The surface of the cyanobacterial XisI protein that this nanobody (VHH) covers has two main parts. One is the helix at the N-terminus, which offers aromatic and small polar side chains. The other is the end of a later helix and the loop that follows it, where backbone groups are open to hydrogen bonding and acidic side chains lie on either side.

Target sequence: MDSHIIFYRECVKNFLGQYESLQDENSKIELIFDDERMRYMVLWVGWHKYKRIHQCAVHIDIVGDRILIQRNDTEDAIAEKLVEMGISQENILMSFIHPQHQDYEEKEVGVVAAIANAN

Starting nanobody: EVQLVESGGGVVQPGGSLRLSCAASGFTIKDYNMYWYRQAAGIERELIASISVKGVLIYVKSVKGRFTISRDNSENTMYLQMNSLRAEDTGLYYCATVEADKSGRDNKDHWGQGTLVTVSS

Structure prediction before any mutation:
Amino acid sequence: MDSHIIFYRECVKNFLGQYESLQDENSKIELIFDDERMRYMVLWVGWHKYKRIHQCAVHIDIVGDRILIQRNDTEDAIAEKLVEMGISQENILMSFIHPQHQDYEEKEVGVVAAIANAN
Amino acid sequence: EVQLVESGGGVVQPGGSLRLSCAASGFTIKDYNMYWYRQAAGIERELIASISVKGVLIYVKSVKGRFTISRDNSENTMYLQMNSLRAEDTGLYYCATVEADKSGRDNKDHWGQGTLVTVSS
């Protein structure tokens, strides 16, 4: 495995680990880290009365040499924080940008949505 | 030509200290993110510590508080100060950097050849 890919895994886990202790009266954080497939998720899990709370707050994939931020339902500027840790901005993609704003050729790759500004 | 040469490895008792050096040539270390990795027998290389261009330090949990990464820009050399060494710290220690390609992506790894650290009682 290339050294920068090993570094990306540790950066993502280090950053997402900050959420582990969050909770409210109805739910708490569950971290799902899969180093084999390089998929990283932060979930809110719980119950409000009889309604199931199961909501993804953050979803980050590492595919090839790219970090794809699939979902960020937090106030944190995740891409900016990863850049500060030493990941080049060109390796970070914000996949939650609507496909209509993406280069149509990138849809054939299936993993690269759009190169977006951080935040 | 980019070259990285590690030195300072050796045999040490548990609780001991070593200082590793990574001498760089062909580039200026202050302009690049720099990394220390280690590899024990039968295990994939693992990140130990890194220092970004902006000076952000990262240590993996197993070494945090015991190891210190630093740079000496006048000598174009990075260091790893290793204190309170344990048997599980035994391995081959590599310094590395990553160079961006024409698109600005990180994709060219440069490695040293490694320096052996053995922690034995």

All structures and outcomes here come from computation, and none has been measured in an experiment.

In the starting model, the binder's Y35, L47, S50 and I58 gather around F7 on the target's first helix, while its Y37, V98, D109 and W111 cover target S3 and H4. Binder N33, S52 and V56 meet the target stretch from E84 to G86, and D106 in CDR3 links the two parts by hydrogen bonding to target Y8 and S88. Each mutant is made from the best design so far, called the baseline, and compared with it. Substitutions are always in the binder.

When introduced into this binder, S50L is predicted to impair binding severely. The serine, in CDR2, lies against target F7, and with leucine there the binder cannot be placed reliably. Leucine usually suits an aromatic neighbour, so the likely problem is a lack of room. The starting design remains the baseline.

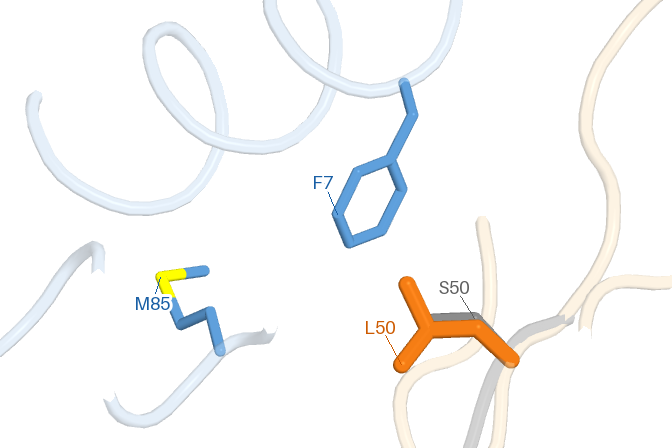
S50L is overlaid on the baseline pose near target F7 and M85, with the old side chain in gray, the new one in orange and target residues in blue. Here and below, any dashes link polar atoms that lie close in one sampled model; some don't hold up in repeat predictions, and the text doesn't count them.

Computed for N33Q with D109L: much weaker binding. In the baseline, N33 of CDR1 hydrogen bonds to the backbone of target G86, and D109 of CDR3 to target S3 and H4. Glutamine moves the amide farther out and the leucine side chain cannot hydrogen bond, so either could be why no dependable complex emerges.

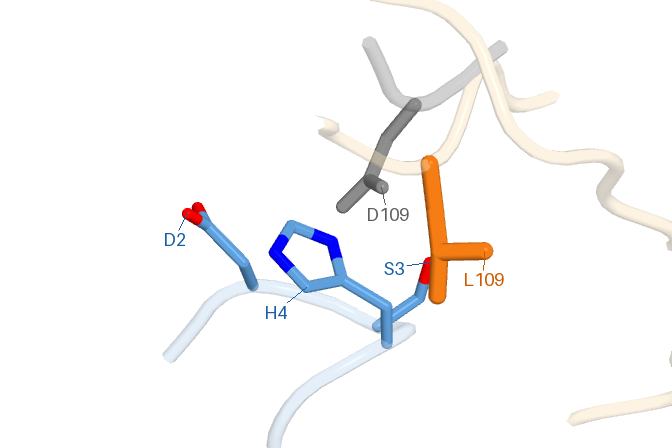
D109L is overlaid on the baseline pose beside target D2, S3 and H4.

With N33K, predicted binding suffers badly. Asparagine both rests on target G86 and bonds to its backbone, whereas the lysine mutant has no well-defined position on the target. Since this is a single change, it suggests that a long, charged side chain is a poor replacement for a short amide so close to the target's loop.

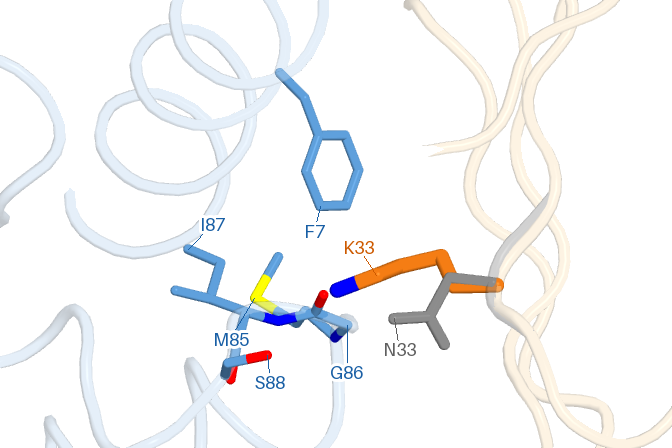
N33K is superimposed on the baseline pose with target F7 and M85 through S88.

If S50M and S52Y are built into this binder, the target is expected to find it a far looser partner. The two CDR2 serines contact target F7 and the backbone of E84, respectively. Larger side chains may hold the loop away from both sites, although the mutant's placement is too uncertain to confirm this.

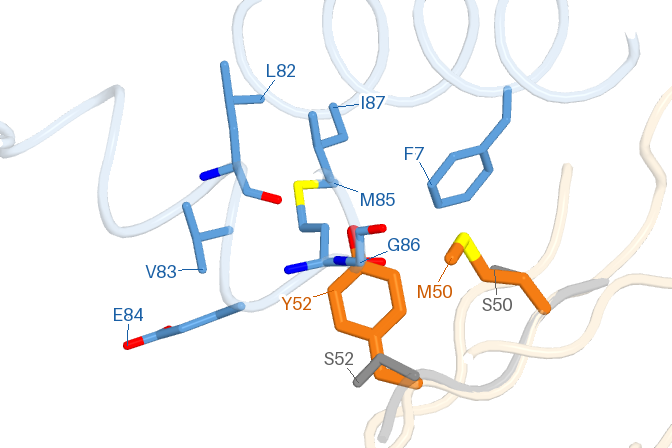
S52Y and S50M are overlaid on the baseline pose near target F7 and L82 through I87.

According to the structural model, V98T with D109E greatly decreases binding. V98 in CDR3 lies against target H4, next to the hydrogen bonds from D109 to target S3 and H4. Both changes look conservative, yet the model cannot settle on a complex. Added polarity at 98 or extra length at 109 could be responsible.

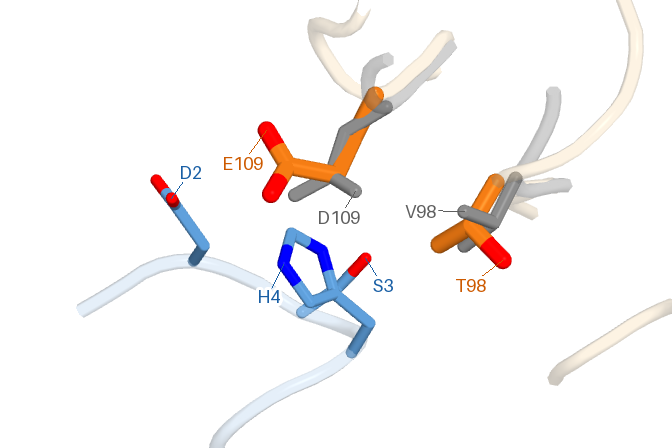
D109E and V98T are set on the baseline pose beside target D2, S3 and H4.

Introduced together, I58V and D109S improve predicted binding. In CDR2, the shorter valine keeps target M85 and exchanges contact with F7 for N14. S109 gives up the aspartate's hydrogen bonds and only grazes target S3, and binder V98 loosens its contact with target H4, but a negative charge no longer sits near target D2. Relief of that repulsion may outweigh the losses, though the pair does not separate the two effects. Both substitutions enter the baseline.

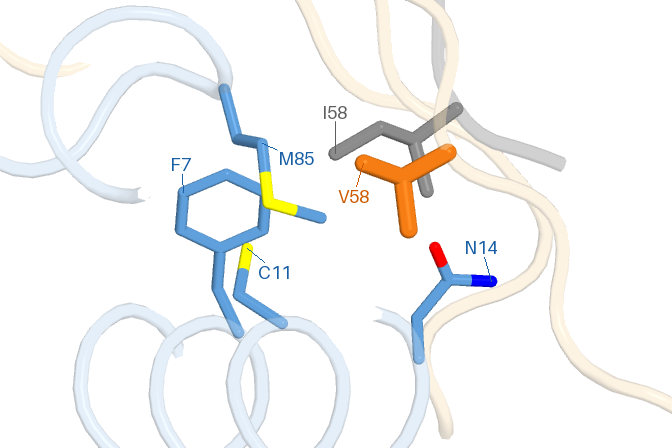
I58V is shown with target F7, C11, N14 and M85.

Computed binding for Y35I, V56P and G104L together is far weaker. Beforehand, Y35 of CDR1 contacts target F7, V56 of CDR2 lies on E84 and M85, and G104 of CDR3 skims S88 and E90. The mutant gives no trustworthy contacts to compare. Adding a proline and removing a glycine both restrict the backbone, so altered loop shapes are one possible cause.

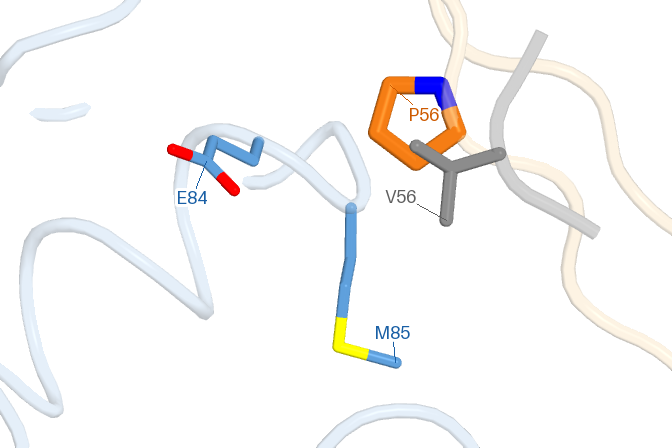
V56P is shown next to target E84 and M85.

In the case of V56M, S103N and R105Q, modelled binding suffers heavily. In this baseline, R105 of CDR3 forms a salt bridge with target D65 and lies against E90 and the like-charged R66. Glutamine would remove the attraction along with the repulsion. Because the mutant docks unreliably, that loss cannot be separated from added bulk at 56, over target E84 and M85, or at 103, near E90.

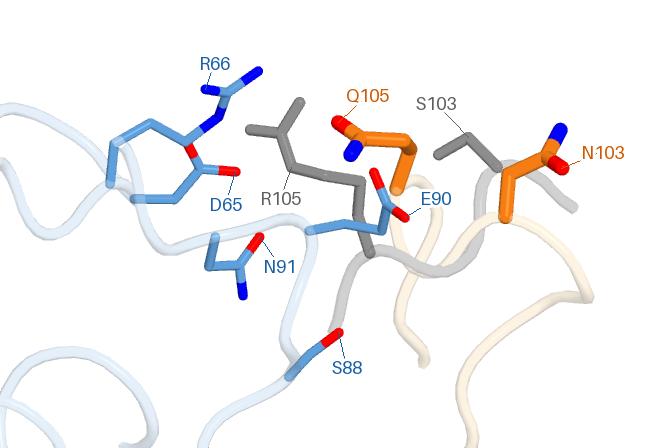
R105Q and S103N are overlaid on the baseline pose with target D65, R66, S88, E90 and N91.

If the binder carries S50I, S103D and S109R, it is predicted to be a much looser partner, with no clear way of sitting on the target. Isoleucine again enlarges the residue facing target F7, in line with the crowding inferred earlier. The aspartate also brings a negative charge near target E90, and arginine needs far more space than the serine beside target S3.

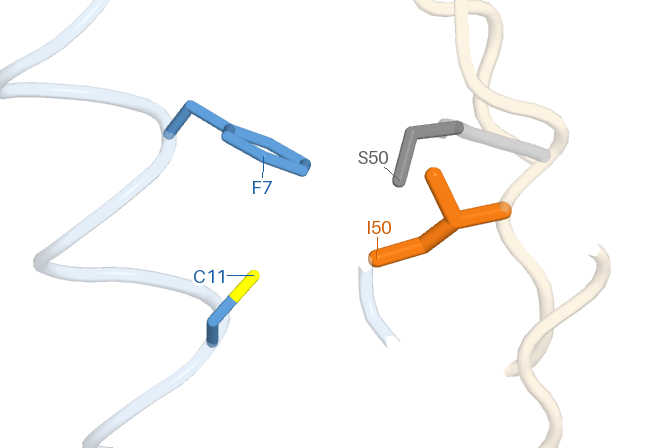
S50I is shown with target F7 and C11.

The structural model has K102E sharply decreasing binding. This CDR3 lysine has no lasting contact with the target, so the contacts do not explain why the complex becomes uncertain. The charge reversal might be unfavorable in a loop that approaches target D65 and E90, or it might change that loop's shape.

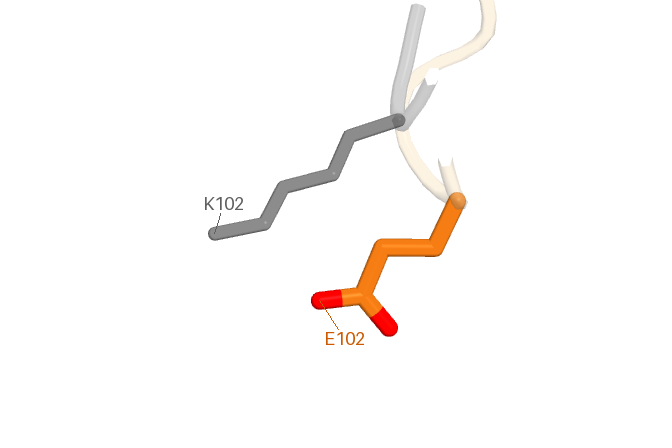
K102E is overlaid on the baseline pose, with no target residue near enough to draw.

When introduced into this binder, A100K improves predicted binding. The CDR3 alanine makes no consistent contact, and the lysine only brushes target S88. However, binder D106 now also packs against target H4 and Y8, so the benefit may be indirect, through a better-seated loop. A100K joins I58V and D109S in the baseline.

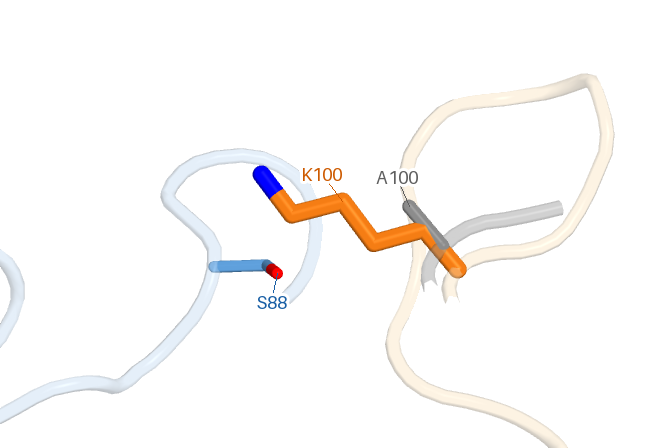
A100K is shown near target S88.

Computed for N33H, V56K and D106L: much weaker binding. D106 hydrogen bonds to target Y8 and S88 and, through its own backbone, to N91, and a leucine side chain cannot take over that polar role. The mutant also changes the amide facing target G86 and the valine over E84 and M85. With no credible complex to inspect, none of these can be singled out.

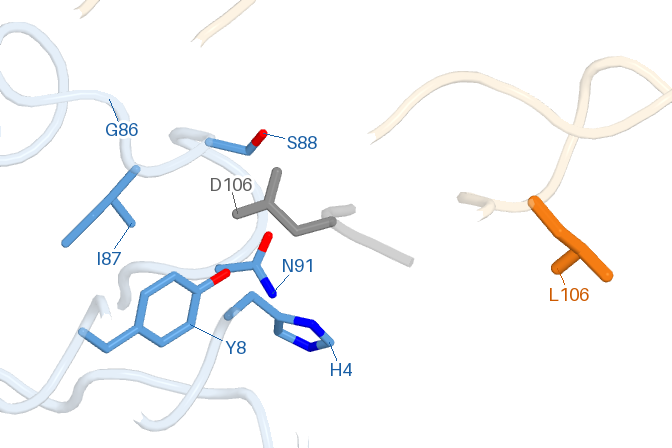
D106L is set on the baseline pose among target H4, Y8, G86, I87, S88 and N91.

With Y35G, V58T and S103N, predicted binding drops steeply, and the binder's position becomes unclear. Glycine removes the side chain that meets target F7, while threonine puts a hydroxyl where valine lies against N14 and M85. Lost nonpolar contact is a plausible cause, although the change at 103, on the fringe near target E90, may contribute.

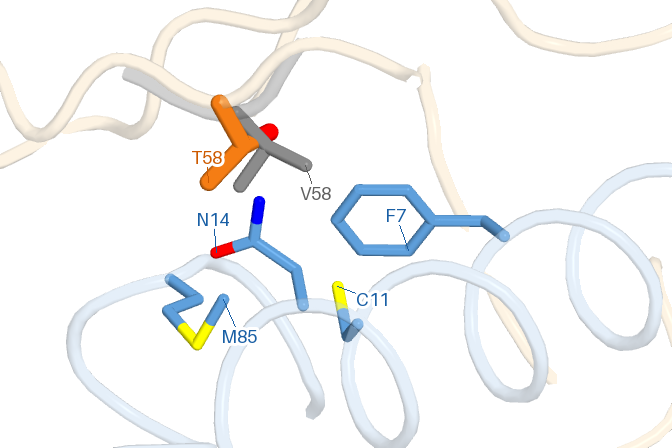
V58T is overlaid on the baseline pose near target F7, C11, N14 and M85.

If Y35L, K54Q and V98H are engineered into this binder, the target is expected to find it a tighter partner. Leucine keeps the tyrosine's contact with target F7. Q54 in CDR2 settles against target E84, which the lysine hardly reaches. Where V98 only grazes target H4, histidine lies against both H4 and F7 and hydrogen bonds to S3. Fuller coverage of both parts of the site may explain the gain, which belongs to the set as a whole. All three are carried into the baseline.

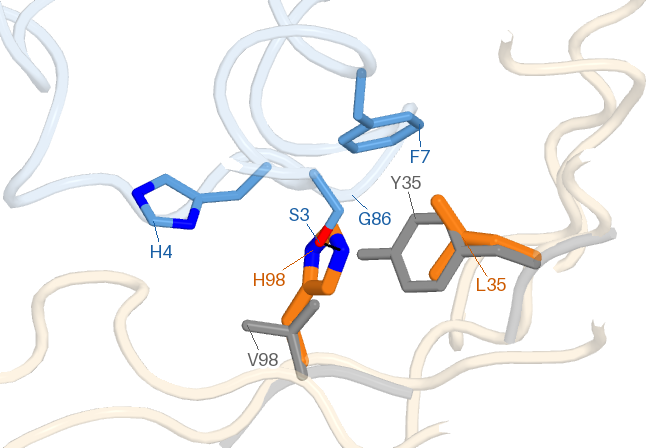
V98H and Y35L are shown with target S3, H4, F7 and G86.

According to the model, S50M, S52K and G104H together greatly decrease binding, leaving no reliable complex. S50 faces target F7, and S52 now rests on M85 as well as bonding to the backbone of E84. Enlarging both serines may once more crowd this face. The part played by histidine at 104, where glycine lightly touches target S88, E90 and N91, is unresolved.

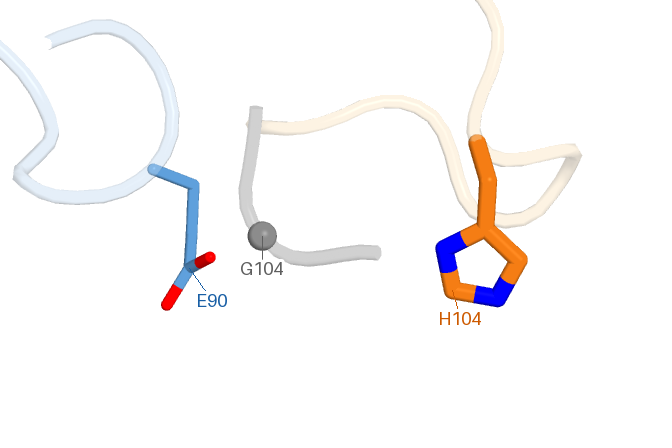
G104H is superimposed on the baseline pose beside target E90.

Introducing S50P and S103E strongly impairs predicted binding, and the mutant's contacts cannot be assigned. Proline is compact, but it removes a backbone NH along with the serine hydroxyl and could distort the strand facing target F7. Glutamate at 103 could also be repelled by target E90, which the serine just reaches.

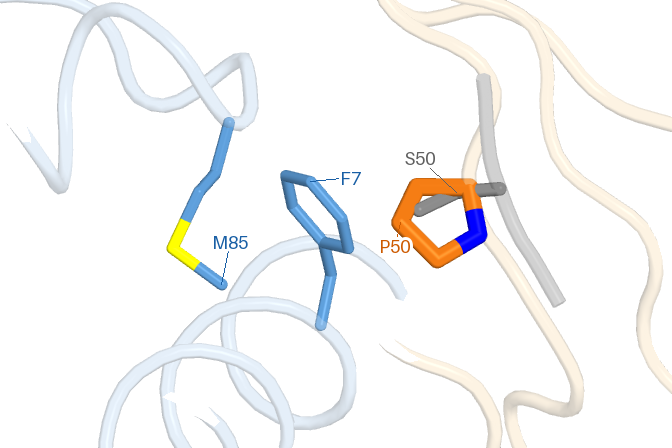
S50P is overlaid on the baseline pose with target F7 and M85.

Computed for S109D, a return to the starting residue: far weaker binding. In the current baseline the serine hydrogen bonds to target S3, while the aspartate mutant finds no convincing fit. Renewed repulsion from target D2 would agree with the earlier gain from the pair containing D109S. The starting design does accommodate aspartate, however, so the size of the penalty probably depends on the other substitutions now present.

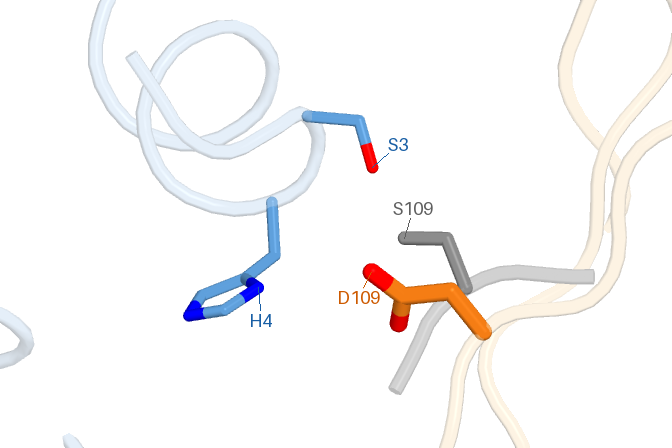
S109D is set on the baseline pose beside target S3 and H4.

As for Y59L with G104Q, predicted binding is essentially unaffected. Position 59 in CDR2 bonds to target N14 through its backbone, and leucine preserves this. Unlike the glycine, Q104 lies against target H4, Y8 and S88 and hydrogen bonds to Y8 and the backbone of G86 and S88. Meanwhile, binder H98 loses its bond to target S3, and binder R105 loses contact with target R66. The gains and losses may cancel, and neither substitution is kept.

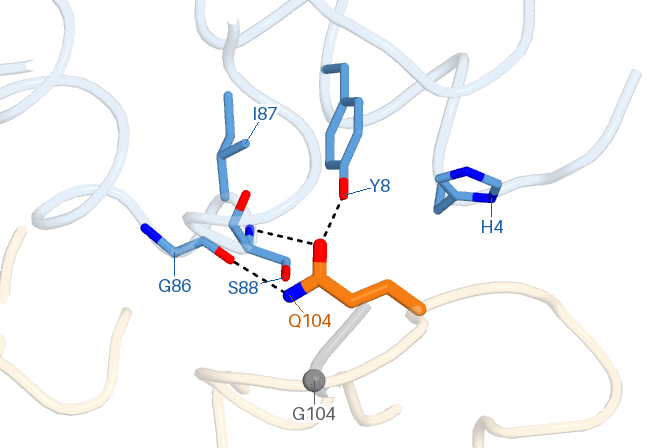
G104Q is shown with target H4, Y8, G86, I87 and S88, with the baseline binder laid onto the mutant's pose.

If V58I and H98L are built in, the target is predicted to find the binder a roughly unchanged partner. Isoleucine adds target C11 to the contacts with N14 and M85, and leucine still covers H4 and F7 but cannot bond to S3. Elsewhere, binder K100 gains a hydrogen bond to target S88, and binder Y59 loses its bond to target N14. This appears to be an even trade, and the baseline stays as it is.

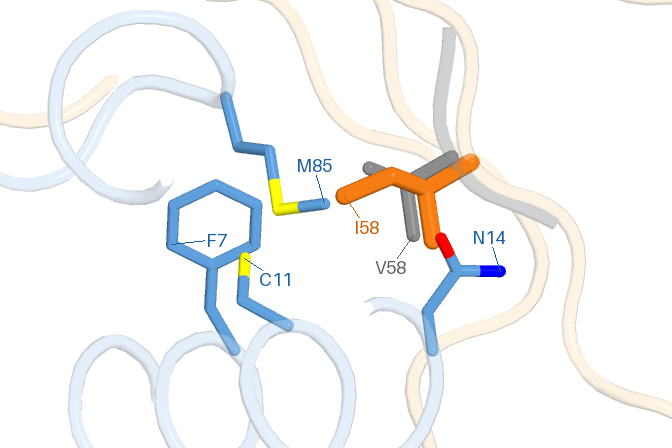
V58I is shown among target F7, C11, N14 and M85.

The best design of the series carries Y35L, K54Q, I58V, V98H, A100K and D109S. It ranks far above the start in predicted binding, and its interface is modelled with confidence.

Its sequence is: EVQLVESGGGVVQPGGSLRLSCAASGFTIKDYNMLWYRQAAGIERELIASISVQGVLVYVKSVKGRFTISRDNSENTMYLQMNSLRAEDTGLYYCATHEKDKSGRDNKSHWGQGTLVTVSS

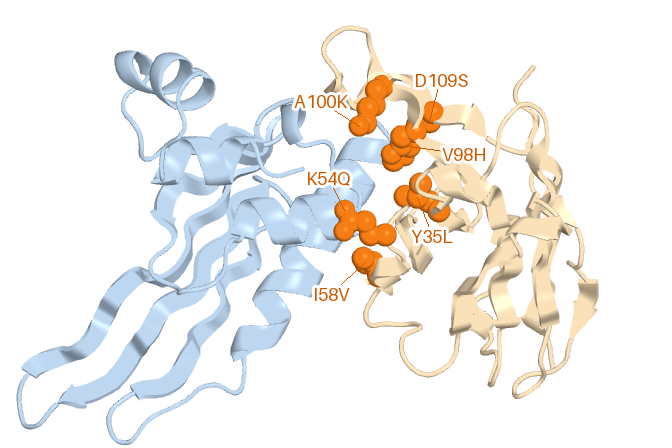
The whole complex is shown with the target in pale blue, the binder in pale orange and the side chains that differ from the start as orange spheres.

Against this target, the predictions favor a close, largely nonpolar fit around F7. That means leucine or tyrosine at binder position 35, histidine or leucine at 98 to span target H4 and F7, and the small serine at 50. Valine or isoleucine at 58 suits neighbouring target M85. Binder Y37, L47 and W111 also cover the first helix, though their preferences are untested. At the start of that helix, near target D2 and S3, a neutral serine at 109 is favored over aspartate.

Along target E84 to S88, the favored designs keep short hydrogen-bonding side chains at binder N33, S52 and D106, with Q54 and V56 lying against the end of the helix. They also have a CDR3 with lysines at 100 and 102, and R105 paired with target D65. Positions 59 and 104 tolerate leucine and glutamine as a pair, although the extra contacts bring no predicted gain.

The clearest things to avoid, each seen in a single substitution, are leucine at 50, lysine at 33, glutamate at 102 and aspartate at 109. Every other replacement tried at 50 also fares poorly in the predictions, as do large residues at 52, acidic ones at 103 and the loss of R105 or D106, but that evidence comes only from mutants with several changes.